# Antibody Fv variants against a gelsolin-like domain-containing protein

Target, a gelsolin-like domain-containing protein from Peronosporaceae (possibly one domain of it): MATQGLRIIDLPGALLDQSYVVQIWLLNNCIFVWMGSGADKPRLGSLSTAIATRYSPMPLITSIVGAPEMEEQQIAQRLARRTGRQCFVSCQLPDH

Starting Fv, with heavy (H:) and light (L:) chains each numbered sequentially: VH: QVQLQESGPGLVKPSETLSLTCTVSGFPVKLSALHWVRQAPGKGLEWLGVIALAGLTGYNTPFTSRLTISVDTSKNQFSLKLSSVTAADTAVYYCARQEDSYLDHWGQGTLVTVSS VL: EIVLTQSPDFQSVTPKEKVTITCRASQSVGNKLHWYQQKPDQSPKLLIKHASTLASGIPSRFSGSGSGTDFTLTINSLEAEDAATYYCQQSNSLPFTFGQGTKLEIK

Structure prediction before any mutation:
């Protein structure tokens, strides 16, 4: 099996007429996703992870850094379910 | 080897829903950012939308009320549905894969004609 | 939405000559400007990524330059197979947008 390095997908986004940046890092066994405003300097801020297990229909969520927003954890859980990979999500989008 | 192939009906009646499928080989759709782009006859390219990681979507503004992009991971396919079509929706429709920030692989395109 | 304006719309060119196509963005796109070639009845093919990097398998006669708002695609010795329509595309913001295209013909 060939060793696969980091693959990056750099995807701009828009919500309510504001620009956002979504950066996706595809690693060998997991996915990292950062979301933030294009107007601010990038910050990690908080980080949540989600992983599917056989013991629950929904992937388990764990906070790794900071005080995660509910949306960050929900995004991590949804992506872990849809991709089948452990997902690490940092969502630095402003609160409403 | 990365390949994308569009399929669907070539003729759709006005007011109906245009449905297209892109069948993908050589990479998993659930770990990808995948786009639909169209080109009216004799015209330029128009970006329609994206689906990334089987769930992150973005649609071009004129299409936000009519366009749905979805994924079928078991068939390694993603699809486009465009409702309430008119003659202005007659075009060649392309699916394409994003690498980094550019579209590195494209399907061959399929012509859809909207006509009574 | 970022508008990309190409120049010229059309050019008829003698083989072996140098061709320059420009793309101007309505606001800065940094280096997130890409070039595609589309031959008649074919899908677009990536030529240049991130303003100046050749895509895999693209001949070295193609080159790109620029950043911000002003970008140039250059073909340094035009060959007959280069007759096509060329598009610039920005990926700095959604929606992704394309230039209107530049059609090259061979004299």
């Amino acid at each position: 099996m060939a060793t696969q390095g980091l693959r990056i997908i750099d995807l701009p986004g828009a919500l309510l007429d504001q620009s956002y940046v979504v950066q996706i890092w595809l690693l060998n066994n997991c996915i990292f996703v950062w979301m933030g405003s294009g107007a601010d300097k990038p910050r990690l801020g908080s980080l949540s992870t989600a992983i599917a297990t056989r013991y629950s229909p929904m992937p388990l969520i764990t906070s790794i850094v900071g005080a995660p927003e509910m949306e960050e954890q929900q995004i991590a859980q949804r992506l872990a379910r849809r991709t089948g990979r452990q997902c690490f999500v940092s969502c630095q989008l402003p609160d409403h | 080897q990365v390949q994308l192939q569009e399929s669907g009906p070539g003729l759709v009646k006005p007011s109906e829903t245009l449905s297209l499928t892109c069948t993908v080989s050589g990479f998993p759709v659930k770990l990808s950012a995948l786009h639909w782009v169209r080109q009216a006859p004799g015209k330029g390219l128009e970006w329609l939308g994206v689906i990334a990681l089987a769930g992150l979507t973005g649609y071009n503004t004129p299409f936000t009320s009519r366009l749905t992009i979805s994924v079928d991971t078991s068939k390694n396919q993603f699809s486009l549905k465009l409702s309430s079509v008119t003659a202005a929706d007659t075009a060649v429709y392309y699916c394409a894969r994003q690498e980094d920030s550019y579209l590195d692989h494209w399907g061959q395109g399929t012509l859809v004609t909207v006509s009574s | 939405e970022i508008v990309l304006t190409q120049s010229p719309d059309f050019q008829s060119v003698t083989p072996k000559e140098k061709v320059t196509i420009t793309c101007r963005a309505s606001q800065s796109v940094g280096n997130k400007l890409h070039w595609y070639q589309q031959k008649p009845d074919q899908s677009p093919k990536l030529l240049i990524k991130h303003a100046s990097t050749l895509a895999s398998g693209i001949p070295s006669r193609f080159s790109g330059s620029g950043s911000g708002t002003d970008f140039t695609l250059t073909i340094n010795s035009l060959e007959a197979e280069d007759a096509a329509t060329y598009y610039c595309q920005q990926s700095n913001s959604l929606p992704f947008t394309f230039g209107q295209g530049t059609k090259l013909e061979i004299k």

Every structure and outcome here reflects a computed prediction, not a laboratory measurement.

## 1. H:S32P, H:L56I and H:S101L

With H:S32P, H:L56I and H:S101L, the variant comes out far behind the starting design in the prediction. Originally, H:Leu56 in CDR-H2 rests against target Leu79, while H:Ser32 and H:Ser101 graze target Ile9 and Asp10, respectively. The variant cannot be placed reliably, so its contacts offer no explanation.

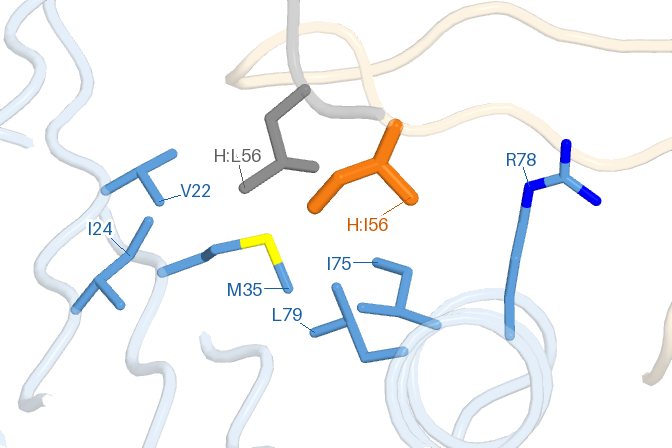
H:L56I near target Met35 and Leu79, with the old side chain gray, the new one orange and target residues blue. Here and below, any dashes link polar atoms that lie close in one sampled model; only those that persist from model to model count as bonds in the text.

## 2. L:N92S, L:S93T and L:F96G

The CDR-L3 substitutions L:N92S, L:S93T and L:F96G fall behind the start. Positions L:92 and L:93 still only brush target Pro12, but glycine gives up the packing of L:Phe96 against that proline, and H:Val50 loses target Leu11. Removing the ring probably leaves a hollow beside this nonpolar patch.

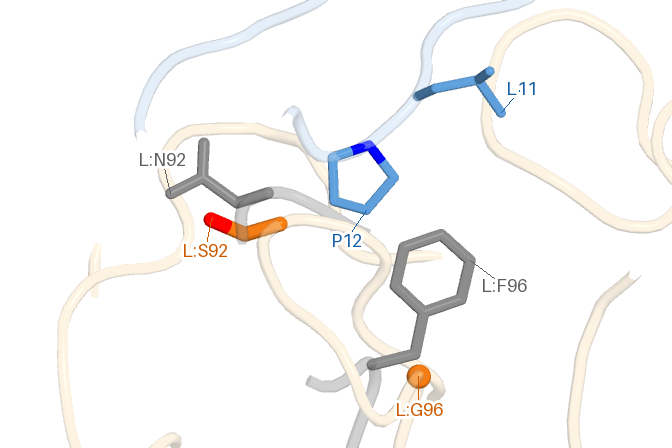
L:F96G and L:N92S beside target Leu11 and Pro12.

## 3. H:L53D and H:A54T

Pairing H:L53D with H:A54T in CDR-H2 puts the variant far behind the start. H:Leu53 had lain against target Ile24 and Leu79, and the H:Ala54 backbone had hydrogen-bonded to target Arg82. No dependable pose emerges. Burying a carboxylate among hydrophobic side chains is a plausible cause, though the threonine may contribute.

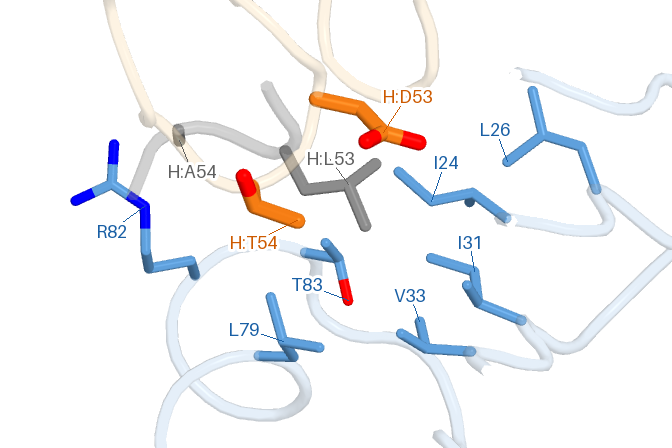
H:L53D and H:A54T with target Ile24, Leu79 and Arg82.

## 4. H:L31Y and L:F96R

The prediction places H:L31Y with L:F96R far behind the start. These replace the CDR-H1 leucine touching target Thr83 and Arg85 and the ring covering target Pro12, and the resulting pose is uncertain. Extra bulk at the first site or charge at the second could be responsible.

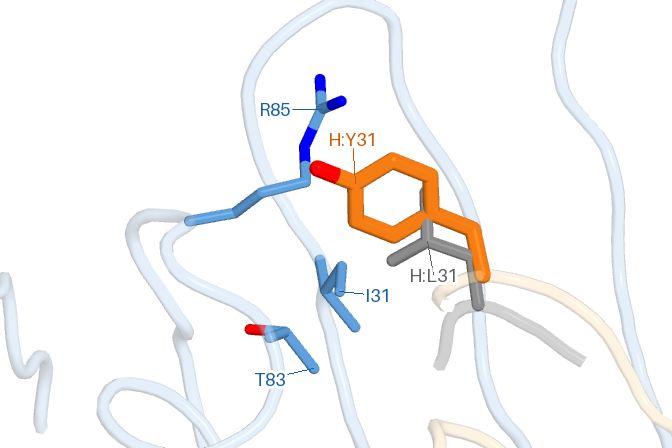
H:L31Y near target Ile31, Thr83 and Arg85.

## 5. L:K32H and L:F96Y

Together, L:K32H and L:F96Y trail the start by a wide margin. L:Lys32 in CDR-L1 had formed a salt bridge with target Asp10, which a mostly neutral histidine would struggle to keep, and tyrosine adds a hydroxyl to the ring that met target Pro12. Without a trustworthy pose, both remain suspects.

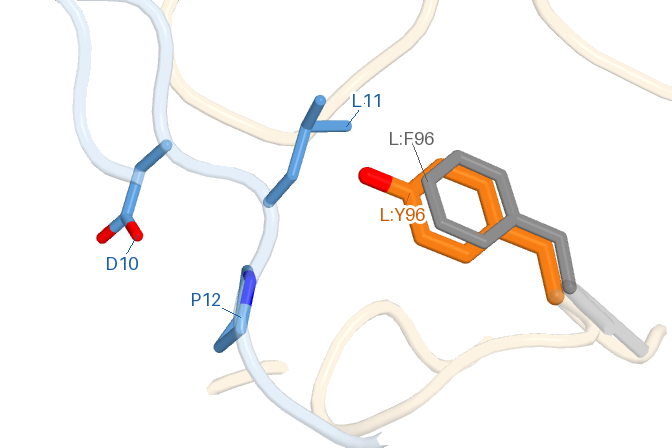
L:F96Y beside target Asp10, Leu11 and Pro12.

## 6. H:G55V

H:G55V, in CDR-H2, comes out ahead of the start and becomes the best design so far. Where glycine scarcely reached target Arg82, valine nestles against Arg78, Leu79 and Arg82 on the target helix. H:Ala54 now packs against Arg82 too, and the backbone of framework H:Val71 hydrogen-bonds to it, although H:Leu56 leaves Leu79.

This gain belongs to a single substitution. Valine probably works by covering both the leucine and the aliphatic stems of the arginines, which offer nonpolar surface despite their charged tips.

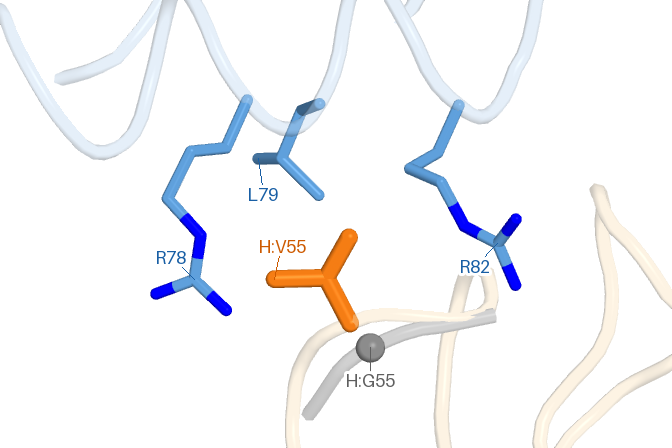
H:G55V with target Arg78, Leu79 and Arg82.

## 7. H:L31V, H:L56K and L:L94H

Adding H:L31V, H:L56K and L:L94H drops the design far behind variant 6. H:Val31 keeps target Thr83 and Arg85. H:Lys56 trades packing against target Met35 for a hydrogen bond to target Tyr20, and L:His94 holds target Pro12 but loses Gly13. On the target helix, H:Val55 loses Arg78 and Leu79, and H:Ala54 its packing against Arg82. That loosening may explain the setback, but it cannot be assigned to one substitution.

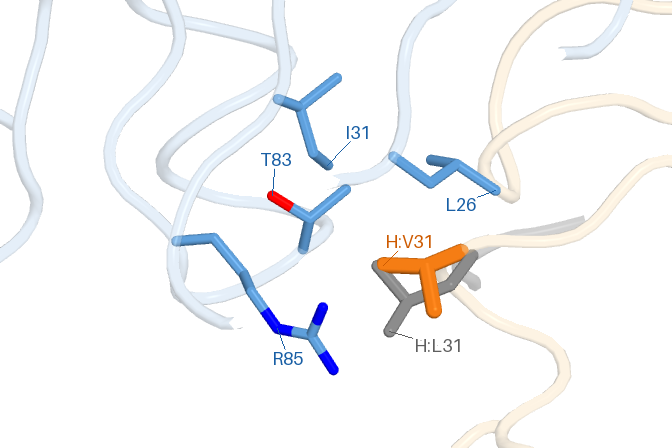
H:L31V among target Leu26, Ile31, Thr83 and Arg85.

## 8. H:G58Q, L:L94M and L:F96I

H:G58Q, L:L94M and L:F96I move the design ahead of variant 6, and all are carried forward. H:Gly58 in CDR-H2 had no consistent contact, whereas glutamine hydrogen-bonds to the target backbone at Pro12 and Ala14. L:Met94 retains target Pro12 and Gly13, and L:Ile96 retains Pro12, while H:Gln98 loses target Ile9. An amide reaching exposed backbone is an attractive explanation, though it is not tested alone.

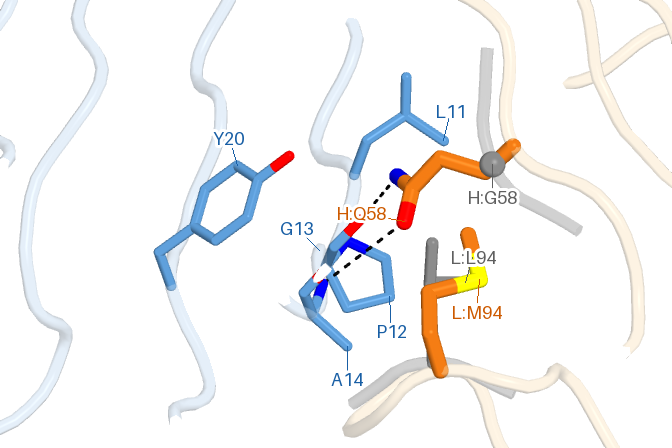
L:L94M and H:G58Q around target Pro12, Gly13, Ala14 and Tyr20.

## 9. H:L53I and H:V55M

The variant carrying H:L53I and H:V55M comes out behind variant 8. H:Ile53 still meets target Ile24 and Leu79, and H:Met55 keeps target Arg78 and Leu79 but loses Arg82. That arginine also loses its hydrogen bond to H:Val71, and exchanges packing with H:Ala54 for a backbone hydrogen bond. H:Leu56 leaves target Met35. Both substitutions are hydrophobic, which suggests that shape matters here too.

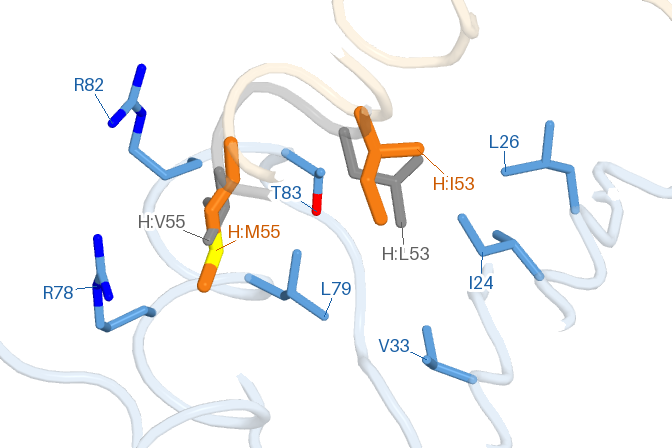
H:L53I and H:V55M near target Ile24, Arg78, Leu79 and Arg82.

## 10. H:V50Y and H:Q98L

With H:V50Y and H:Q98L, the variant pulls ahead of variant 8 to become the best design so far. In CDR-H2, H:Tyr50 preserves valine's contact with target Leu11 and adds a hydrogen bond to the target's Pro12 backbone. In CDR-H3, H:Leu98 stays against Leu11 but gives up glutamine's bond to the target's Asp10 backbone.

L:Met94 also gains target Ala14, and H:Asp100 no longer sits close to the like charge of Asp10. A more hydrophobic surround for Leu11 and the tyrosine's longer reach could both help.

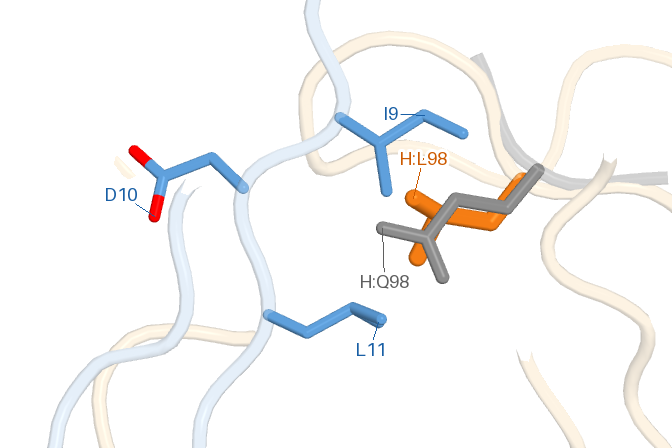
H:Q98L beside target Ile9, Asp10 and Leu11.

## 11. H:H35D and H:L53F

H:H35D combined with H:L53F lands behind variant 10. H:Asp35 in CDR-H1 loses histidine's faint contact with target Leu11. H:Phe53 keeps target Ile24 and reaches Ile9, Ile31 and Thr83, but abandons Leu79. H:Ala33 loses target Ile9, and H:Asp100 loses its backbone pairing with target Ile8 and Asp10 while again approaching Asp10's charge. New hydrogen bonds, from H:Val55 to target Arg78 and from H:Asp100 to the Asp10 backbone, apparently fail to compensate for the disturbed pairing.

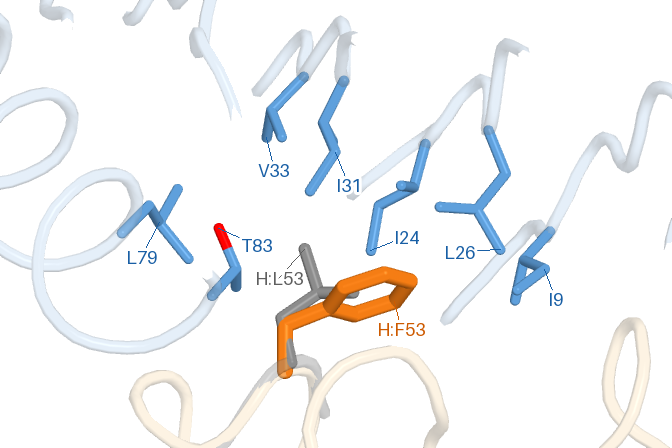
H:L53F among target Ile9, Ile24, Ile31, Leu79 and Thr83.

## 12. H:S32M, H:L53R and H:D100N

The prediction puts H:S32M, H:L53R and H:D100N far behind variant 10. Beforehand, H:Ser32 skims target Arg7 and Ile9, H:Leu53 sits against target Ile24 and Leu79, and H:Asp100 pairs with the target strand. Afterwards there is no reliable pose. A long, charged arginine in the hydrophobic site seems a likely liability, though it is not isolated.

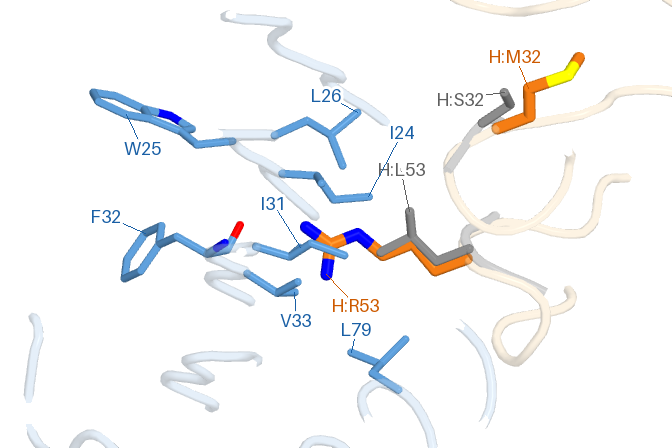
H:L53R and H:S32M laid onto the earlier design's pose, near target Ile24, Ile31 and Leu79.

## 13. L:I96F

L:I96F restores the original phenylalanine and comes out level with variant 10, so isoleucine stays. Either side chain packs against target Pro12, although H:Asp100 now lies near target Asp10 again. The tie suggests that the gain in variant 8 owed little to L:Ile96.

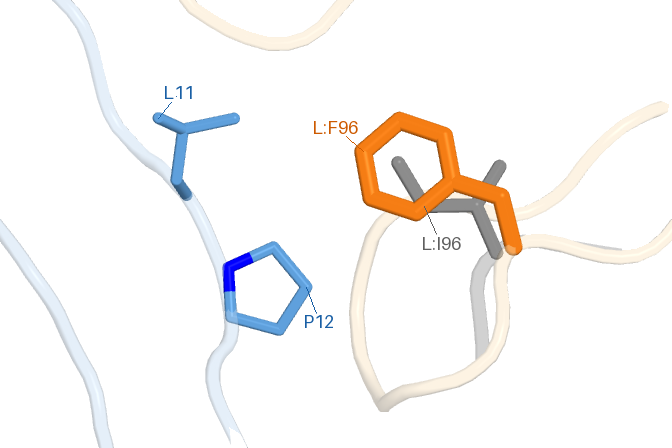
L:I96F beside target Leu11 and Pro12.

## 14. H:D100V and L:M94L

H:D100V with L:M94L runs about even with variant 10 and is not kept. H:Val100 maintains the pairing with target Ile8 and Asp10, understandably, since those hydrogen bonds use only backbone atoms. L:Leu94 covers target Pro12, Gly13 and Ala14 as methionine does, while H:Gln58 loses its packing against Gly13 at no evident cost.

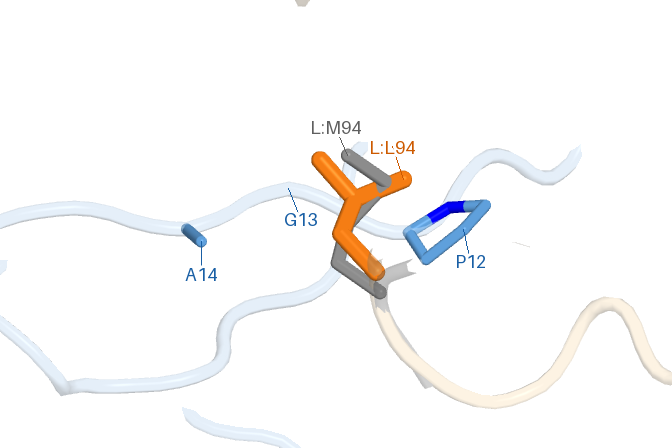
L:M94L with target Pro12, Gly13 and Ala14.

## 15. H:L31I and H:D100L

Introducing H:L31I and H:D100L leaves the prediction essentially tied with variant 10, and neither is adopted. H:Ile31 keeps the backbone hydrogen bond to target Arg7 and the contact with Arg85, exchanging target Thr83 for Leu26. H:Leu100 preserves the strand pairing and adds packing against target Ile8, with no net benefit.

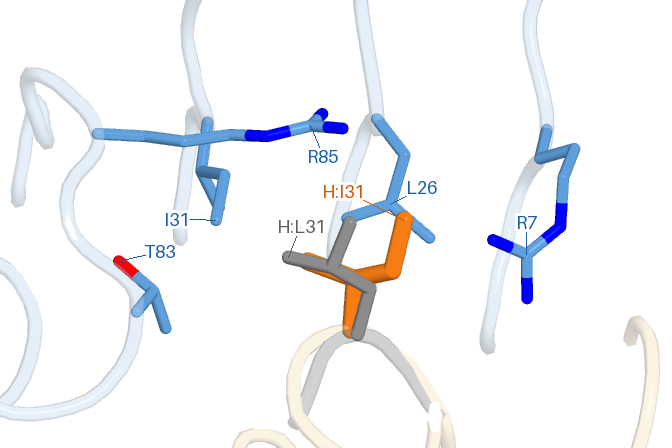
H:L31I near target Arg7, Leu26, Thr83 and Arg85.

## What this target wants from a binder

The overall best is variant 10, carrying H:V50Y, H:G55V, H:G58Q, H:Q98L, L:L94M and L:F96I. It comes out far ahead of the start, with a confidently predicted interface.

Its sequence: VH: QVQLQESGPGLVKPSETLSLTCTVSGFPVKLSALHWVRQAPGKGLEWLGYIALAVLTQYNTPFTSRLTISVDTSKNQFSLKLSSVTAADTAVYYCARLEDSYLDHWGQGTLVTVSS VL: EIVLTQSPDFQSVTPKEKVTITCRASQSVGNKLHWYQQKPDQSPKLLIKHASTLASGIPSRFSGSGSGTDFTLTINSLEAEDAATYYCQQSNSMPITFGQGTKLEIK

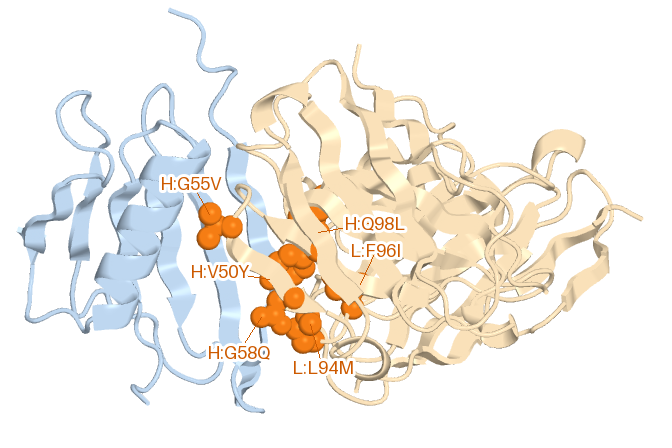
The whole final complex, with the target pale blue, the binder pale orange and side chains that differ from the start as orange spheres.

Around the target helix, the predictions favor compact hydrophobic residues: H:Leu53 against target Ile24 and Leu79, H:Val55 against Arg78, Leu79 and Arg82, and H:Leu56 against nearby Met35. Leucine or isoleucine at H:31 suits the site beside target Arg85.

From target Leu11 to Ala14, they favor nonpolar cover from H:Leu98, methionine or leucine at L:94, and isoleucine or phenylalanine at L:96, with H:Tyr50 and H:Gln58 hydrogen-bonding to the target backbone. Along the adjoining strand, H:Glu99 and L:Lys32 form salt bridges with target Arg7 and Asp10, respectively, while H:100 pairs through its backbone and accepts aspartate, valine or leucine.

The predictions disfavor charge or altered shape at H:53, a longer side chain at H:55, glycine or polar groups at L:96, and replacement of H:Leu56 or L:Lys32. Each of these cautions is an inference from variants with several substitutions.